Researcher: The target is a PadR-like family transcriptional regulator from Actinomycetes, possibly a single domain of it.

Target sequence: MSRTVPEVKAYAGELNSTAASLLGFLHGGPASGYELVGIAEGLIGDFWSLTRSQVYRELATLSARGLITAGPVGPRARRRYELTETGRVAFAAWLAEPPGPEQIRYPLLLKLAFGSSIDRDTLRGYLVEHRVMHERRLKRYYDMADNIDDKLLRSTVRFGIHYERGVLAWMDEVAESLDVPDAEEG

Starting minibinder: SMTPLESFFAFIFLNLALRAGNDKAAKELSKFFKDYEKSKEKSEEEFFEKLMKIARKNLFDEE

Structure prediction before any mutation:
Amino acid sequence: MSRTVPEVKAYAGELNSTAASLLGFLHGGPASGYELVGIAEGLIGDFWSLTRSQVYRELATLSARGLITAGPVGPRARRRYELTETGRVAFAAWLAEPPGPEQIRYPLLLKLAFGSSIDRDTLRGYLVEHRVMHERRLKRYYDMADNIDDKLLRSTVRFGIHYERGVLAWMDEVAESLDVPDAEEG
Amino acid sequence: SMTPLESFFAFIFLNLALRAGNDKAAKELSKFFKDYEKSKEKSEEEFFEKLMKIARKNLFDEE
């Protein structure tokens, strides 16, 4: 039975972003789930984290679909996974599909939506701690952008710069609003 | 020069070393990338074999 382009598209249509990321990372050669978590941290660790359980669950699914193969158990009871030709084709098809809308999880923002139920000094403390974290991220992104020659890779880092500057500006607005006294009872 | 895929992984592992504050890893990676750019014969497969060897030694604590 001959292979056709429609079969490749059917496989690509079922990849979620986590599964596709793992296929992408395996273009660099065989890697364990442990290593794949580390690779993901190096690319998008500030915006998109993969837990070990998520990685291993997706690796099992990808293996069952024939998009990767599991090698023998190696040191520290780790096995390395390899990309198959079907997996390479599926990843290329996924890249060719239009991306969907972003999905953002922001715990501080969620807590702020319930902020009237939080002690004001406690909420200020959250803002101070998170501001430090985002200032450190912003500094790192500026350093990284200066060291990237590839235009598209540099653009992904510059997204981080714009994002962090926006978050920091927003945090300043929230902090200022917390300093304004509540309206007096009429 | 590096292929786009090689550049992508060079960026990933250098960033991982920098996030961890791992100067030894960052220096070893930088030397490897410089030496690779000077190489007369380039192979993407050999690039990734050597890259992963450095990462396993310095970033992933493998023997």
């Amino acid at each position: 039975m001959s292979r056709t382009v429609p079969e490749v598209k059917a496989y690509a249509g079922e990849l979620n972003s986590t599964a596709a990321s793992l296929l992408g990372f395996l273009h660099g050669g065989p890697a364990s789930g442990y290593e794949l978590v580390g690779i993901a941290e190096g690319l998008i660790g500030d915006f998109w984290s993969l837990t070990r359980s998520q990685v291993y669950r997706e690796l099992a699914t990808l293996s069952a679909r024939g998009l990767i193969t599991a090698g023998p158990v190696g040191p520290r009871a780790r096995r390395r996974y390899e990309l198959t030709e079907t997996g390479r084709v599926a990843f290329a098809a996924w890249l060719a599909e239009p991306p969907g809308p972003e999905q953002i999880r922001y715990p501080l923002l969620l807590k702020l939506a319930f902020g009237s139920s939080i002690d004001r000094d406690t909420l200020r403390g959250y803002l101070v701690e998170h501001r430090v974290m985002h200032e450190r991220r912003l500094k790192r992104y500026y350093d990284m952008a200066d060291n990237i020659d590839d235009k598209l890779l540099r653009s992904t880092v510059r997204f981080g710069i714009h994002y962090e500057r926006g978050v920091l500006a927003w945090m300043d607005e929230v902090a200022e609003s917390l300093d304004v006294p509540d309206a007096e009872e009429g | 020069s590096m292929t786009p895929l090689e550049s992508f992984f060079a960026f990933i592992f250098l960033n991982l070393a920098l996030r961890a504050g791992n100067d030894k890893a960052a220096k070893e990676l930088s030397k490897f990338f410089k030496d690779y750019e000077k190489s007369k014969e380039k192979s993407e497969e050999e690039f990734f074999e050597k890259l992963m060897k450095i990462a396993r030694k310095n970033l992933f604590d493998e023997e």

Modeller: Every structure and binding outcome here is computed rather than measured.

Researcher: The first trial is F60->M, at a binder loop residue resting on target Y34 and E35. Which binds more strongly, variant or start?

Modeller: The start is predicted to, and remains the running best. The variant has no reliable pose; perhaps flexible methionine cannot replace an aromatic ring against target Y34.

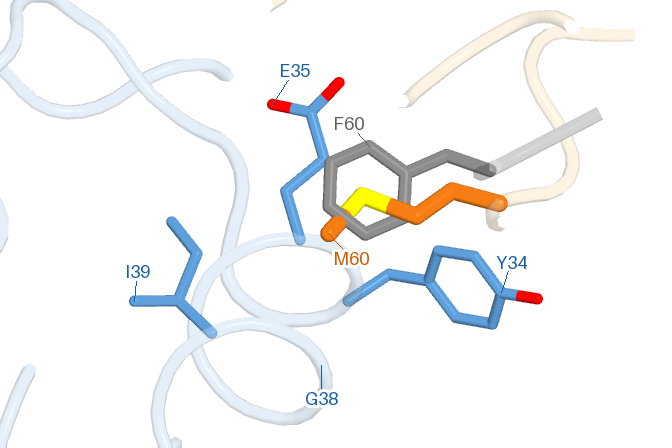
F60->M near target Y34 and E35, with the old side chain gray, the new one orange and target residues blue. These views use one predicted model apiece and draw its polar contacts as dashes; the text goes by what most predictions agree on, which may be fewer bonds.

Researcher: Binder I12, in the first helix, contacts target I39, G42 and L43. Does I12->S hurt or help?

Modeller: It hurts predicted binding, and the binder's placement becomes uncertain. Small, polar serine probably leaves this hydrophobic patch poorly covered.

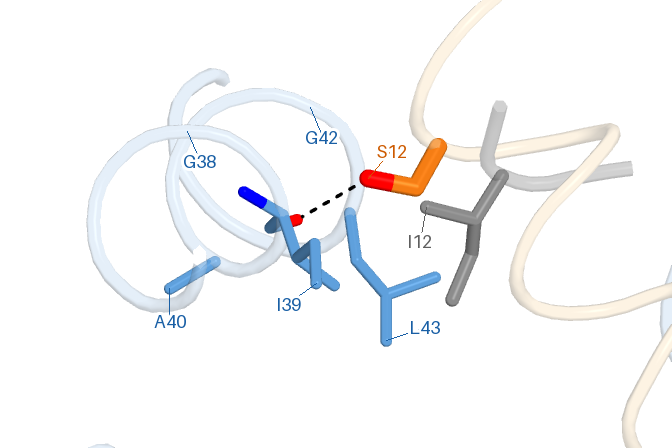
I12->S near target I39, G42 and L43.

Researcher: Does I12->V + R56->L improve complementarity? Binder I12 covers that patch, while R56, in the third helix, salt-bridges target E35.

Modeller: No, modelled binding worsens, with no dependable contacts to inspect. Reduced packing, the missing positive charge or both could be responsible.

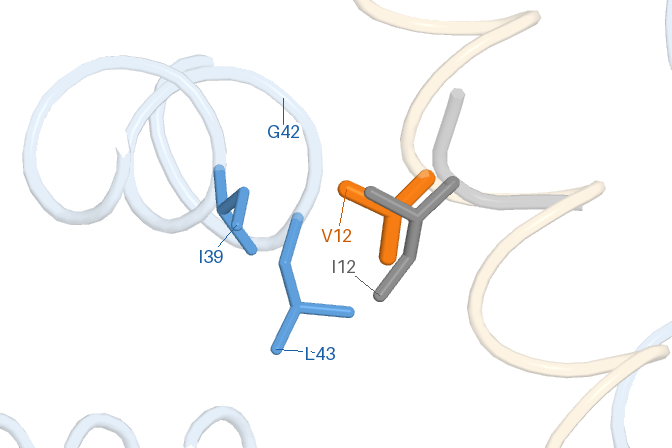
I12->V near target I39, G42 and L43.

Researcher: How does I12->W + D61->Q rank against the running best? Besides binder I12, it changes a loop residue with a backbone hydrogen bond to target R76.

Modeller: The running best is predicted to bind more strongly. The variant's pose is unclear. Tryptophan may crowd the patch, but neither replacement is isolated.

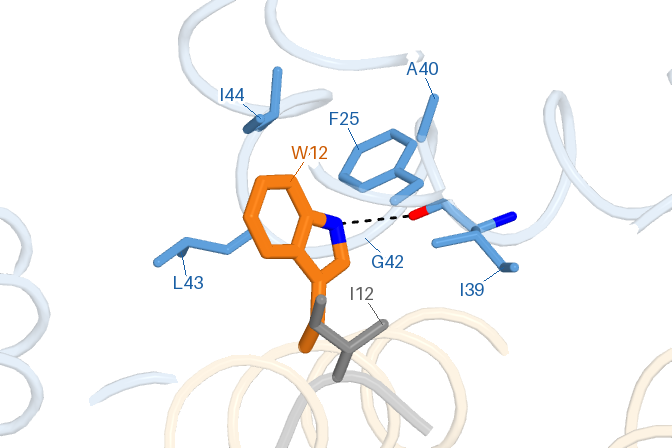
I12->W near target F25, I39, G42 and L43.

Researcher: Does L29->F + N58->H hurt or help? These residues, in the binder's second and third helices, lack steady target contacts.

Modeller: Neither: predicted binding is about the same, and the start stays. The new side chains also make no lasting contact, which probably explains it.

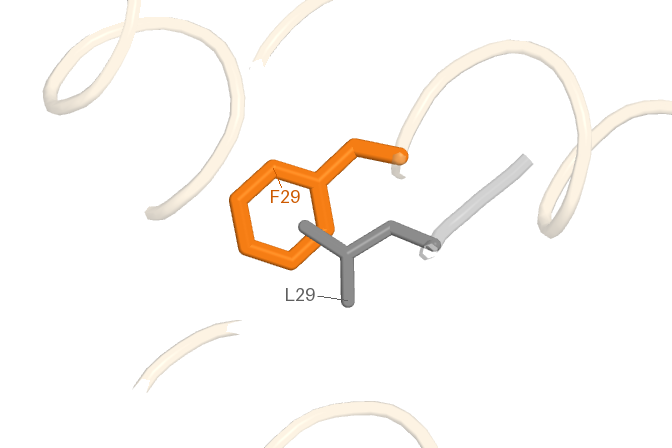
L29->F, with no target residue close enough to draw.

Researcher: Binder F11, in the first helix, lies against target M144, I148, L153 and V157. Does F11->V improve the fit?

Modeller: No, computed binding is essentially unchanged, so F11 stays. Valine still reaches target I148 and L153, and binder N15 gains contact with target R140. A smaller hydrophobic group seems sufficient.

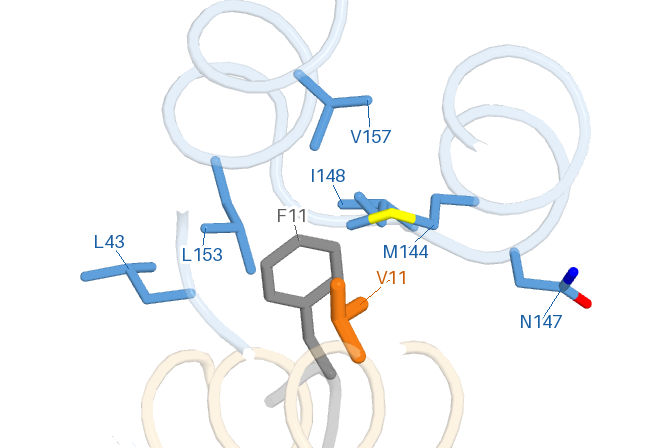
F11->V near target M144, I148, L153 and V157.

Researcher: Binder L16, on the same helix, covers target G38 and G42. Which is stronger, L16->D or the running best?

Modeller: The prediction favors the running best and leaves the variant's placement unresolved. Glycines expose the helix backbone, where burying a carboxylate is probably costly, especially near target E41.

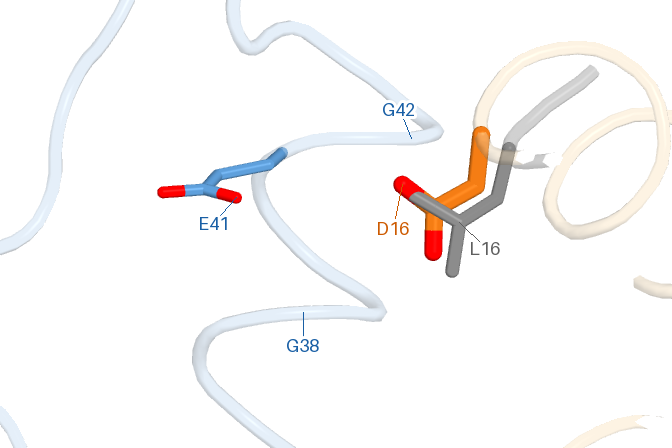
L16->D near target G38, E41 and G42.

Researcher: Further along, binder R19 salt-bridges target E41 and D46 and touches the like-charged R140. Does R19->F help or hurt?

Modeller: It is predicted to hurt. No convincing pose emerges, but losing those salt bridges likely outweighs any relief from repulsion.

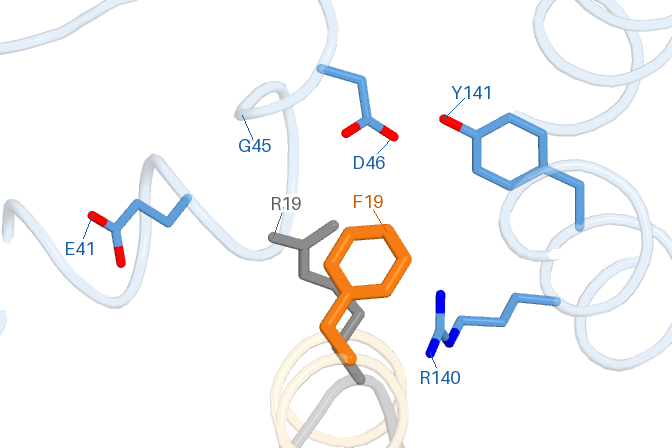
R19->F near target E41, D46 and R140.

Researcher: Binder R56 pairs with target E35 but sits near target R80. Does R56->E improve complementarity?

Modeller: No, predicted binding worsens. The new contacts are uncertain, though glutamate would plausibly turn attraction to target E35 into repulsion.

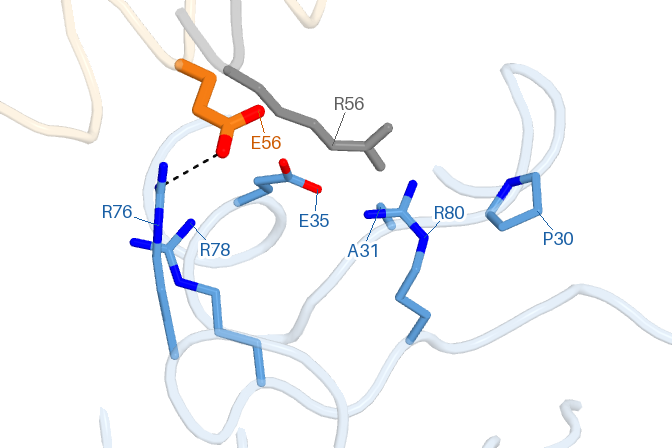
R56->E near target E35 and R80.

Researcher: Binder F8, in the first helix, presses against target L43 and L153. How does F8->L compare with the running best?

Modeller: The variant is predicted to be far stronger and becomes the running best. Leucine only grazes those residues, while binder D61 and E62 gain salt bridges to target R76 and R80, respectively. Less bulk may let the binder settle better, though the local contacts alone don't explain so large a gain.

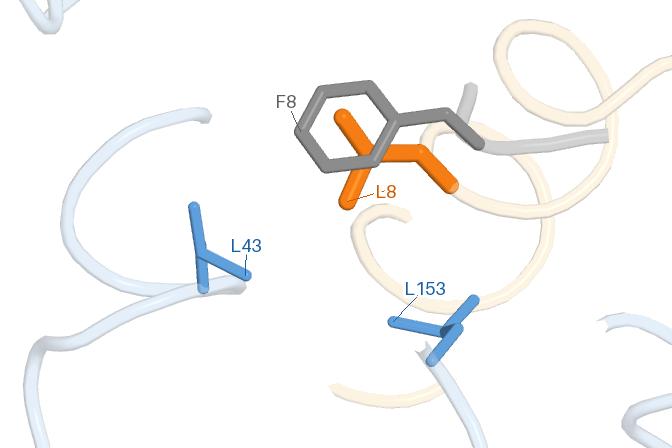
F8->L near target L43 and L153.

Researcher: On that helix, binder F13 touches target I39, and binder L18 touches target R140 and M144. Does F13->Y + L18->D hurt or help?

Modeller: It helps predicted binding, and both replacements carry forward. Tyrosine keeps the contact with target I39, while aspartate salt-bridges target R140. Binder L16 loses its packing against target G42, as does binder R19 against target R140. The new charge pair may drive the gain, but tyrosine's share is unknown.

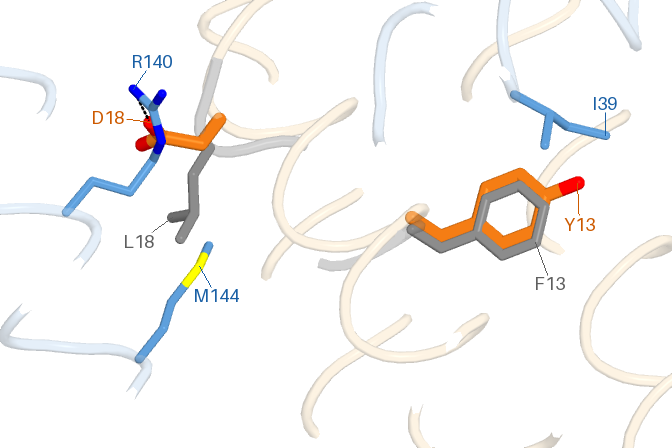
F13->Y + L18->D near target I39, R140 and M144.

Researcher: Does Y13->H + R56->E improve the fit? Binder Y13 rests on target I39. Binder R56 now touches target E35 and R80, salt-bridging the former, and hydrogen-bonds to target P30's backbone.

Modeller: No, modelled binding is far worse. Histidine scarcely reaches target I39, and glutamate sits near the like-charged target E35. Binder D61 loses its backbone hydrogen bond to target R76, and binder E62 its bridge to target R80. Repulsion fits the earlier R56->E result, though histidine may contribute.

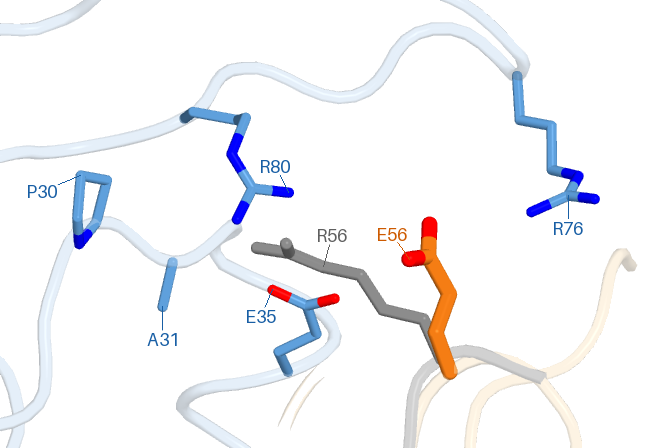
R56->E near target P30, E35 and R80.

Researcher: How does D18->R + F60->W rank? Binder D18 pairs with target R140; binder F60 contacts target Y34 and E35, with a backbone hydrogen bond to target R78.

Modeller: The running best is expected to bind more strongly. Arginine merely brushes target N147, while tryptophan still contacts target Y34 and E35. Packing also disappears between binder R19 and target G45, and binder R56 and target E35. The lost salt bridge is a plausible cause, but so is tryptophan's bulk.

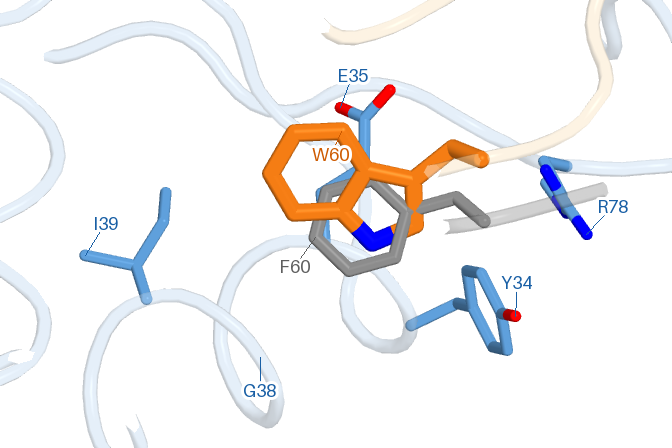
F60->W near target Y34, E35 and R78.

Researcher: Binder L5, early in the first helix, leans on target H27. Does L5->A help or hurt?

Modeller: It hurts in the prediction, so L5 stays. Alanine makes no steady contact, and binder N15 loses a hydrogen bond to target R140. Leucine's reach may steady the helix.

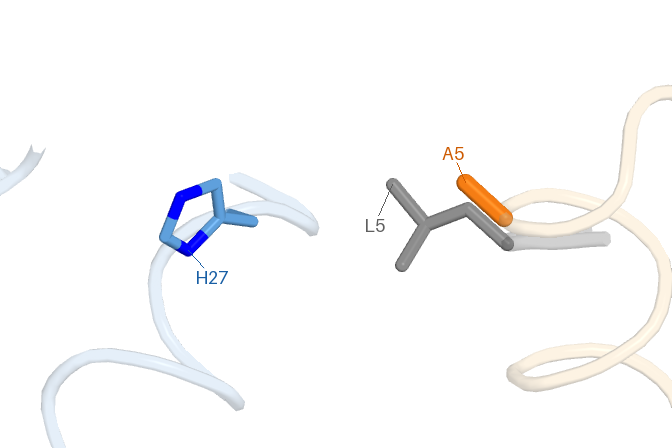
L5->A near target H27.

Researcher: Binder A20, also in that helix, has no consistent target contact. Does A20->R improve complementarity?

Modeller: Yes, predicted binding improves, and the replacement is kept. Arginine salt-bridges target E41, against which binder L16 and R19 now also pack. The long, positive side chain apparently reaches a partner alanine cannot.

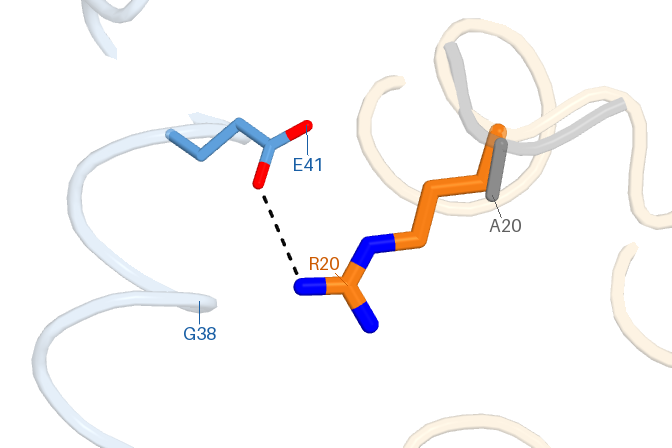
A20->R near target G38 and E41.

Researcher: Which design ranks highest overall?

Modeller: The one carrying F8->L + F13->Y + L18->D + A20->R, predicted to bind far better than the start, with a confidently modelled interface.

Its sequence: SMTPLESLFAFIYLNLADRRGNDKAAKELSKFFKDYEKSKEKSEEEFFEKLMKIARKNLFDEE

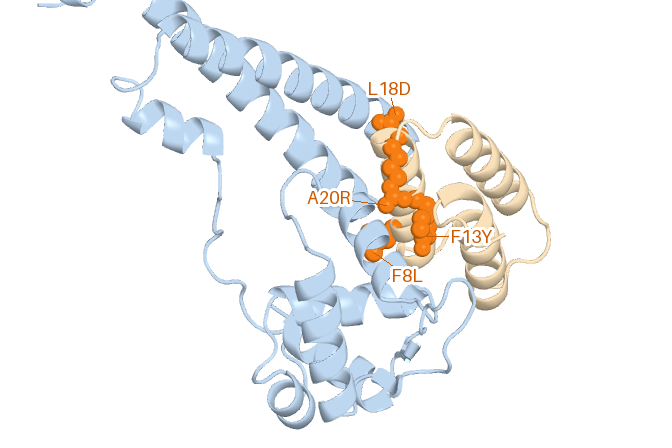
The final complex, with the target pale blue, the binder pale orange and side chains differing from the start as orange spheres.

Researcher: What does this target want from a binder?

Modeller: The predictions favor a hydrophobic face on the first helix: binder L5 against target H27, I12 against target I39 and L43, and L16 over target G38. Bigger is not always better, since binder position 8 prefers leucine to phenylalanine and position 11 tolerates valine.

Around that face, they favor matched charges: binder R19 and R20 for target E41, with R19 also reaching target D46, and binder R56 for target E35. Binder D18 appears to suit target R140, although its gain comes together with binder Y13. In the binder's loop, phenylalanine at 60 suits target Y34.

The predictions argue against giving the binder serine at 12, aspartate at 16, alanine at 5 or methionine at 60, and against removing the positive charge at 19 or 56.